User: A phenylalanine on a helix of the CHY-type domain-containing protein sits among hydrophobic side chains of my nanobody. What does the surface around it want from a binder?

Target: MTEKVIATEQIVGDGVCLRGQLVDEATRCSHYYSDVDVIAIKFRCCRTYYPCYKCHEELAGHEIQRWARAELEEAKTPVILCGQCHREWNFMEYAASPEMKCQHCGVQFNPKCSLHYDIYFDI

Starting nanobody: QLQLVESGGGLVQAGGSLRLSCTASGSVFIMGWFRQGPGKEREFVASIGWSTGSTYYVDSVKGRFTISRDNAKNTLYLQMNSLKSEDTAVYYCAALNLREGFGFNHWGKGTRVTVSS

Predicted complex (target, then binder):
């Protein structure tokens, strides 16, 4: 894997817009490009997927607004994008995986993503 | 440290009912039930958002199981009706606390449910 940026915007899955310093088609970015960095987060402020908060800081042109707890409890709003299969998941669906794996394709998500969750979510 | 204590497991005949309880010692965001059957991986059963009461179920239990909570007692429930032999498992109470990581990161010791045919 490489940190070389190939695009700053992609359309993936069923027309899902992804922005970032993208290094492949699996949601990896120049900041996080390990085998398990296959997740993107929808930002509440712009309703757009980015691989990480650093990509948002560099490209979005506005400050992060966090998701409220009640919003995450609602089952209809997707907030997680799997980098491997490009399916979207709401927070309750994503949290149901006991091993941090995509429920559709089985890819392992980076467990260290949780170290930055207070940036995305109002916890 | 958040502690989760389950109760209510036991032996029941197919078609019967059981109610599981789980008391949490502190604040929670989302609580849920998982189960692990003989020779199987642990699987999600149901979850509930603590503030709104929004629920989510795995398809195999929809219409048969009901998750609920009592915020005043800080207690999670699972009402299991129309039990089948494939529901036999150790049932685990779990809690998600985003401040301590992602996913369900607090677990009870489990309570065994056996459904005889």
């Amino acid at each position: 894997m490489t940190e070389k940026v190939i695009a700053t915007e992609q359309i993936v899955g069923d027309g899902v817009c992804l922005r970032g310093q993208l290094v492949d088609e699996a949601t990896r970015c120049s900041h996080y490009y390990s085998d398990v960095d296959v997740i993107a987060i929808k930002f509440r402020c712009c309703r757009t997927y980015y691989p990480c908060y650093k990509c948002h800081e560099e490209l979005a042109g506005h400050e992060i607004q966090r998701w409220a707890r009640a919003e995450l409890e609602e089952a209809k709003t997707p907030v997680i994008l799997c980098g491997q299969c490009h399916r979207e998941w709401n927070f309750m669906e994503y949290a149901a995986s006991p091993e941090m794996k995509c429920q559709h394709c089985g890819v392992q998500f980076n467990p260290k993503c949780s170290l930055h969750y207070d940036i995305y979510f109002d916890i | 440290q958040l502690q989760l204590v389950e109760s209510g497991g036991g032996l029941v005949q197919a078609g019967g009912s059981l109610r599981l309880s789980c008391t949490a010692s502190g604040s929670v965001f989302i609580m849920g039930w998982f189960r692990q059957g003989p020779g199987k991986e642990r699987e999600f059963v149901a979850s509930i958002g603590w503030s709104t009461g929004s629920t989510y179920y795995v398809d195999s239990v929809k219409g048969r199981f009901t998750i609920s909570r009592d915020n005043a007692k800080n207690t999670l429930y699972l009402q299991m009706n129309s039990l089948k032999s494939e529901d036999t498992a150790v049932y685990y109470c779990a809690a998600l606390n985003l401040r301590e990581g992602f996913g369900f990161n607090h677990w009870g010791k489990g309570t065994r449910v056996t459904v005889s045919s």

Reply: All structures and binding outcomes here are computed predictions, not measurements. Numbering runs sequentially along each chain, without an antibody scheme.

That residue, target F91, touches binder F29, I30 and L96. Target E73 hydrogen-bonds to binder S51 and T52, while binder F102 lies against target Y94, M100, S114 and Y117.

User: Binder S51 bonds to target E73 through both backbone and side chain. With S51->L, would the binder hold on more firmly?

Reply: No, about as firmly as before, by prediction. Leucine keeps the backbone bond and trades the hydroxyl's bond for packing against target R69 and A70, while binder F29 and I30 lose some contacts. The start remains the running best.

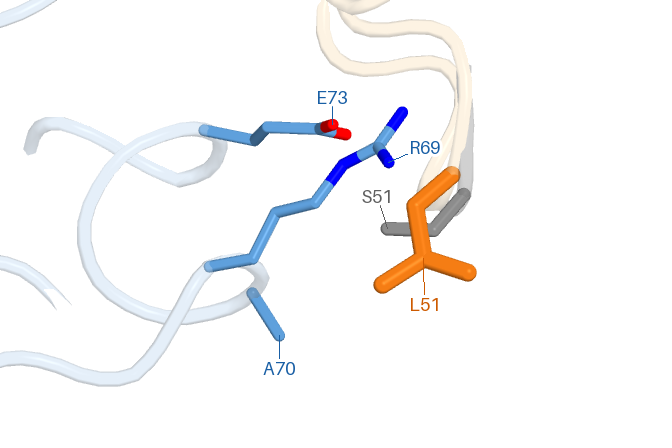
S51->L beside target R69, A70 and E73, with the old side chain gray, the new one orange and target residues blue. Each close-up shows one of several predicted models, with close polar atoms joined by dashes; the text goes by what most predictions agree on, which may be fewer bonds.

User: Binder W50 grazes target E73, and F102 occupies the target's Y94 patch. Would W50->N + F102->W make binding worse or better?

Reply: Neither, in the model, so the pair is dropped. N50 makes a backbone hydrogen bond with target E73. W102 bonds to target S97's backbone but loses S114. Either mutation could mask the other's effect.

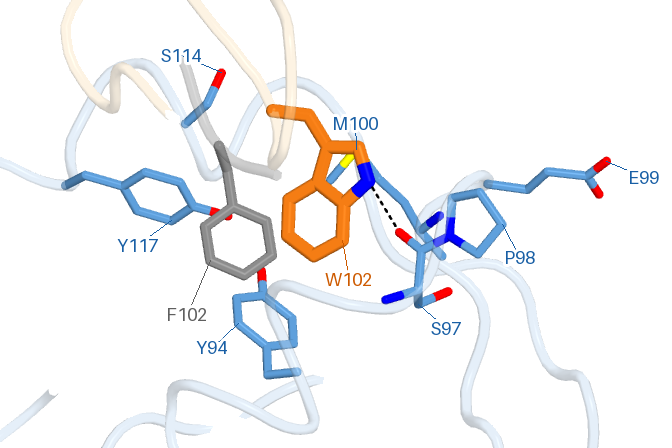
F102->W among target Y94, S97, M100, S114 and Y117.

User: Binder G49 only brushes target E73 and M92. Is binding enhanced by G49->E + F102->V?

Reply: No, predicted binding is greatly diminished, and no reliable pose emerges. Valine may be too short to replace the ring, or glutamate may be repelled by target E73.

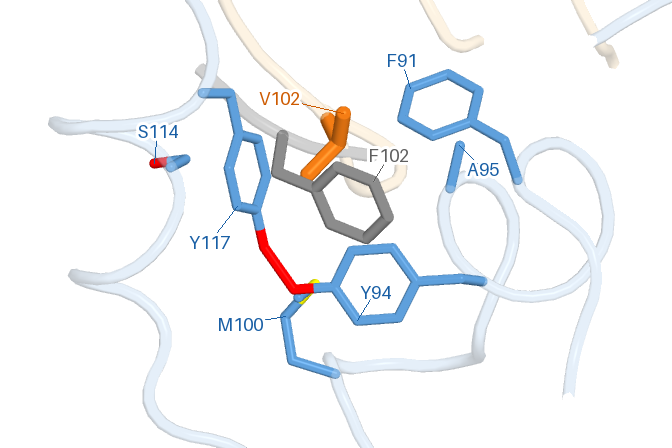
F102->V near target F91, Y94, M100 and Y117.

User: Binder F29 rests on target R69, L72, E73 and F91, while I48 hardly reaches target M92. How does F29->L + I48->M look?

Reply: Poor; modelled binding deteriorates. The mutant's placement is uncertain, so the loss of F29's broad ring is only a possible cause.

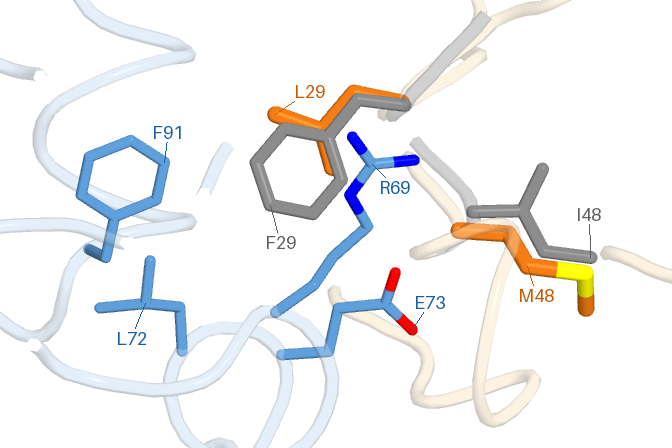
F29->L + I48->M with target R69, L72, E73 and F91.

User: Binder S54, like G49, skims target E73 and M92, and also E74. With G49->Y + S54->I, would the grip be firmer?

Reply: No, it is predicted to be far less firm. There is no dependable pose, but two bulky replacements may crowd a region suited to small residues.

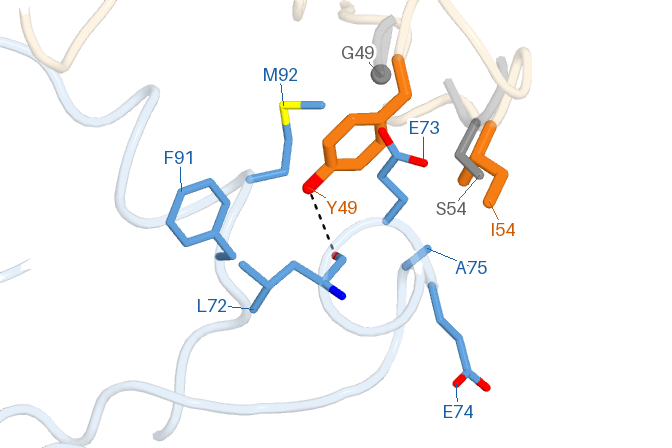
G49->Y + S54->I near target E73, E74 and M92.

User: Binder F29 and L96 both touch target F91. Would F29->M + L96->W be worse or better?

Reply: Worse, by prediction, with the binding geometry unresolved. Removing one ring and adding a larger one elsewhere may spoil the fit around F91.

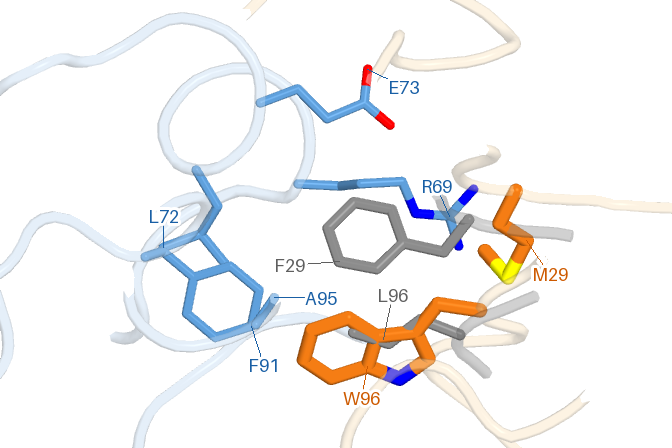
F29->M + L96->W with target R69, L72, F91 and A95.

User: Binder I48 has just that marginal contact with target M92. Does I48->P enhance binding?

Reply: No, computed binding falls sharply, leaving no trustworthy pose. So slight a contact hardly explains it. Proline lacks a backbone NH and may distort the nanobody's strand.

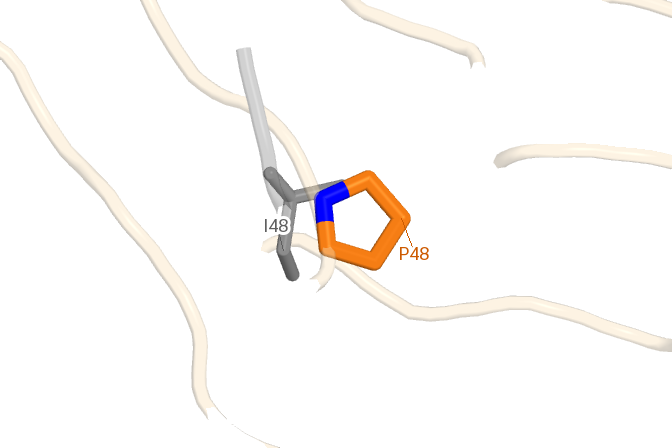
I48->P, with no target residue close enough to draw.

User: Binder I30 sits on target F91 and M92, and F102 on the Y94 patch. How does I30->A + F102->K look?

Reply: Very poor; predicted binding deteriorates greatly, and the binder finds no convincing position. Alanine removes hydrophobic bulk and lysine brings charge to a largely nonpolar patch, so either could be responsible.

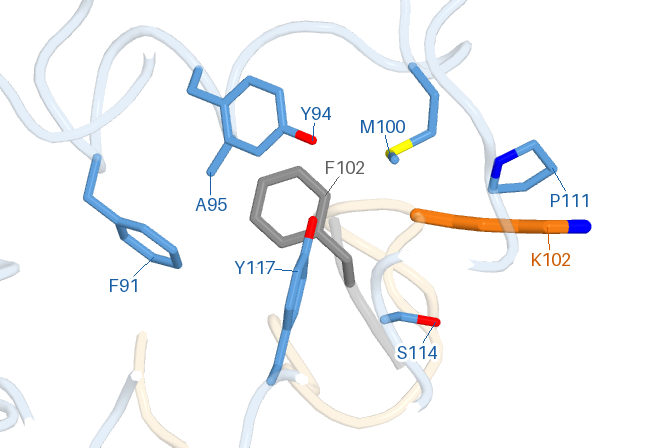
F102->K laid onto the earlier design's pose, near target F91, Y94, M100 and Y117.

User: Returning to binder W50, at the fringe of target E73, would W50->Y + F102->M hold more firmly?

Reply: No, less firmly, the model suggests. The contacts are uncertain, though flexible methionine may be a poor substitute for a flat ring.

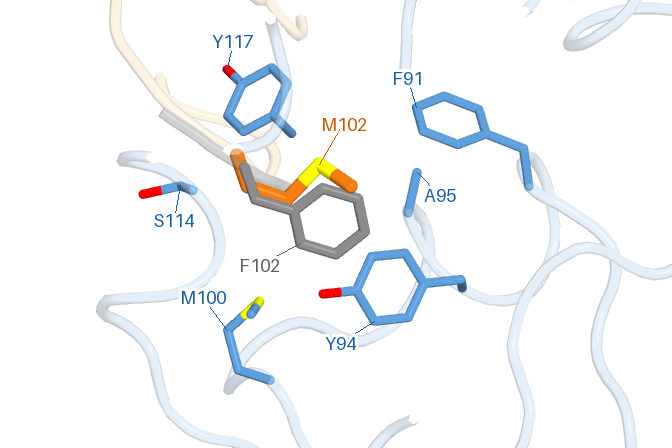
F102->M beside target F91, Y94, M100 and Y117.

User: Would I30->L + F102->M, altering the binder's contacts with target M92 and Y94, be worse or better?

Reply: Worse in the prediction, again without a settled pose. Both methionine mutants decline, which casts suspicion on F102->M without isolating it.

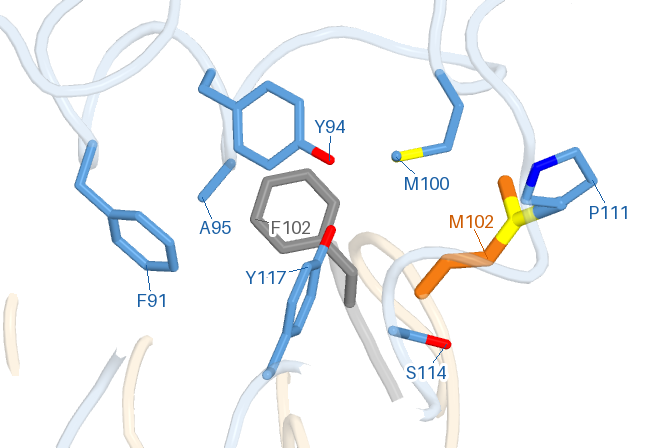
F102->M amid target Y94, M100, P111 and Y117.

User: Binder L96 leans on target F91, and F102 on Y94 and its neighbours. Is binding enhanced by L96->I + F102->L?

Reply: No, it is expected to diminish. No contacts can be assigned confidently, but hydrophobicity alone seems insufficient, and shape probably matters. The start is still the running best.

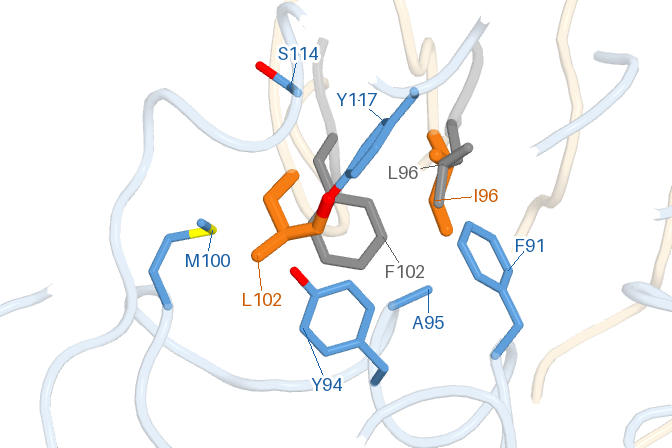
L96->I + F102->L near target F91, Y94 and Y117.

User: How does F102->W look alone, replacing the ring against target Y94, M100, S114 and Y117?

Reply: Promising: predicted binding improves, making this the running best. Tryptophan keeps target Y94, M100 and Y117, loses S114 and reaches F91, while binder Y56 gains target A96. The larger ring probably fills the patch better, which suggests that W50->N offset its benefit earlier.

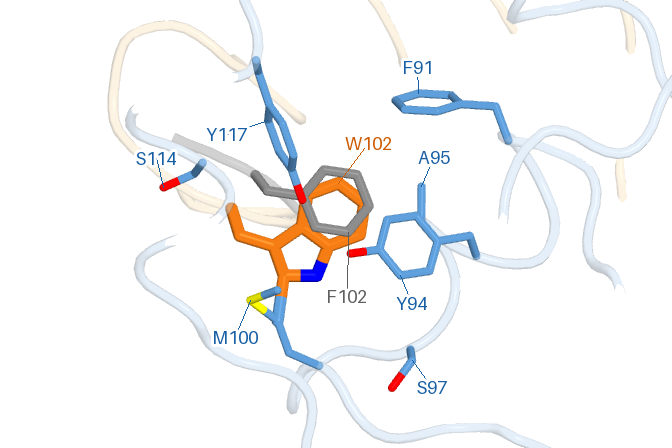
F102->W among target F91, Y94, M100 and Y117.

User: Binder E100 and G103 have no steady target contact. With E100->L + G103->H added, would the hold be firmer?

Reply: Yes, far firmer by prediction, and both join the running best. H103 hydrogen-bonds to target Y94's backbone and nestles against Y94, A95, S97 and M100. L100 merely grazes target S114.

Binder R99 now packs against and bonds to target Y117, and is no longer near the like-charged target R69. Binder W102 exchanges target M100 and Y117 for I41. Histidine's contacts are a plausible cause, but removing the glutamate may also help reshape the loop.

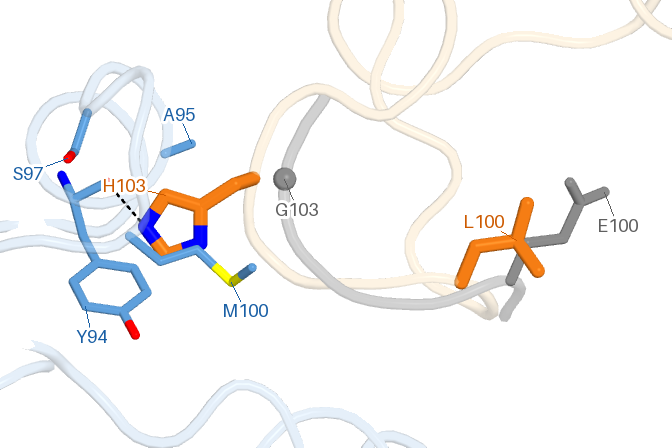
E100->L + G103->H with target Y94, A95, S97 and M100.

User: Binder S51 bonds to target E73, and H103 to target Y94. Would S51->M + H103->W be worse or better?

Reply: Neither, as modelled, so the running best stands. M51 keeps the backbone bond and meets target R69 and A70. W103 loses the Y94 bond and lies against target M100 and P111. New packing may compensate for the lost bonds.

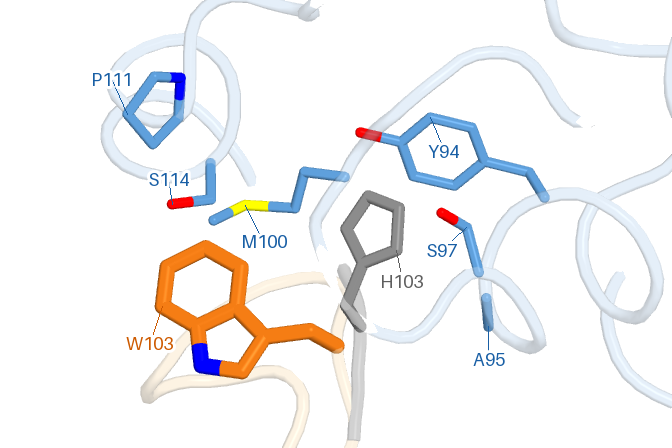
H103->W near target Y94, M100 and P111.

User: Binder F104 touches target A95. Is binding enhanced by F104->Q?

Reply: No, predicted binding is essentially unaltered, and F104 stays. Glutamine makes no lasting contact, binder L98 loses target F121, and binder R99 loses target Y117. These contacts appear dispensable here.

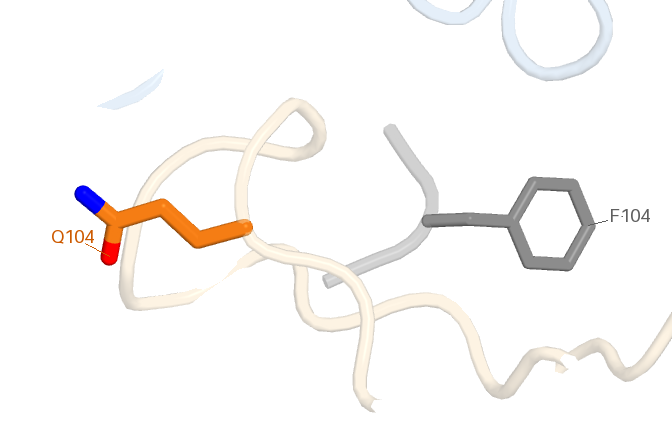
F104->Q, with the old binder laid onto the new pose and no target residue close enough to draw.

User: If S51->N replaced the serine bonded to target E73, would the binder hold more firmly?

Reply: No, about as firmly in the model, so it is not kept. Asparagine preserves both kinds of bond to E73, which may explain the tie. Binder W102 regains target Y117, while binder R99 loses its bond to that tyrosine and F29 loses target F91.

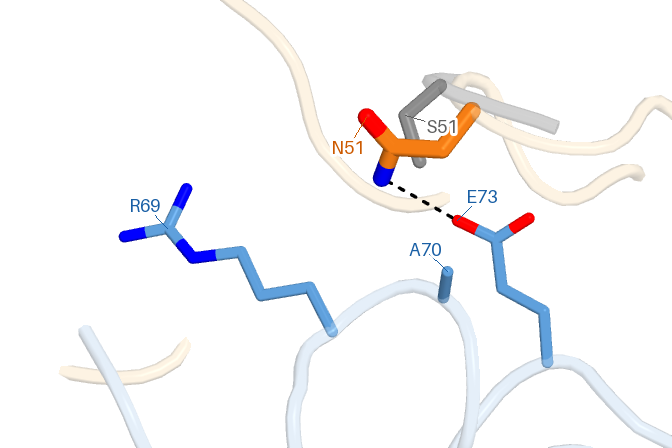
S51->N beside target R69, A70 and E73.

User: Binder N97 has no steady target contact, and S51 still bonds to target E73. Would S51->L + N97->D be worse or better?

Reply: Better, by prediction, and this becomes the running best. L51 again meets target R69 and A70 and retains the backbone bond. D97 makes no steady contact, and binder R99 loses its hydrogen bond to target Y117. These contacts do not explain the gain. Leucine alone is neutral in the starting design, so aspartate or the altered background may matter.

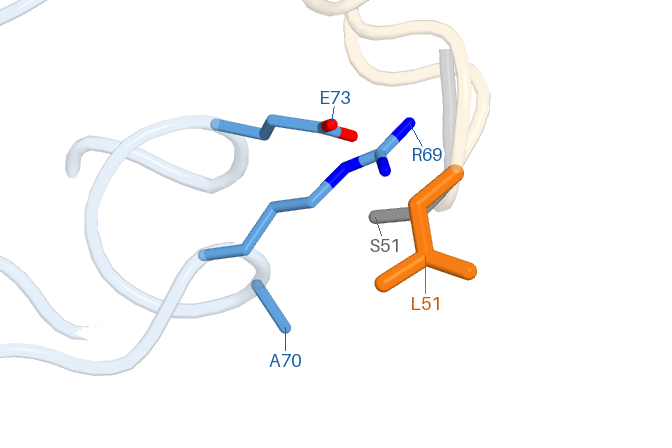
S51->L with target R69, A70 and E73.

User: Which design is best overall?

Reply: The one carrying S51->L + N97->D + E100->L + F102->W + G103->H, which is predicted to bind far better than the start, with a confidently modelled interface.

Its sequence: QLQLVESGGGLVQAGGSLRLSCTASGSVFIMGWFRQGPGKEREFVASIGWLTGSTYYVDSVKGRFTISRDNAKNTLYLQMNSLKSEDTAVYYCAALDLRLGWHFNHWGKGTRVTVSS

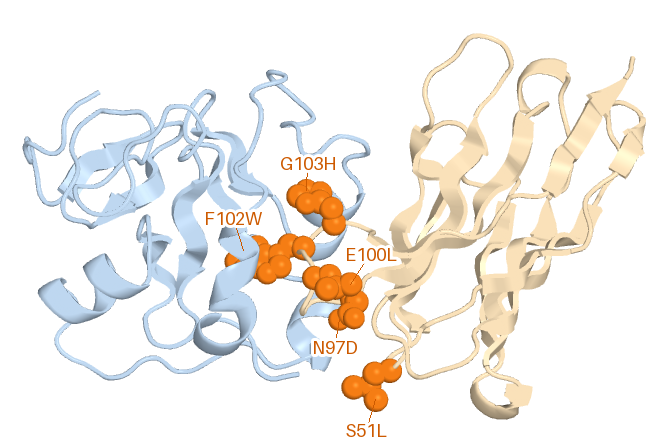
The final complex, with the target pale blue, the binder pale orange and side chains that differ from the start as orange spheres.

User: So what does this target want?

Reply: The predictions favor a large aromatic at binder position 102. Tryptophan helps on its own, and ends up in a pocket of target I41, I80, F91, Y94, C113, S114, Y117, Y120 and F121. They also favor binder H103, which lies along target Y94 to M100, together with L100, although histidine's hydrogen bond may be replaceable.

Hydrophobic binder F29, I30, L96 and L98 cover target F91, while backbone bonds at binder 50 to 52 and T52's hydroxyl engage target E73. Binder 51 accepts varied side chains, with leucine favored alongside D97, and 104 tolerates glutamine.

The predictions disfavor proline at binder 48. From paired mutations only, they also argue against bulk at 49 and 54, reshaping 29, 30 or 96, and nonaromatic side chains at 102.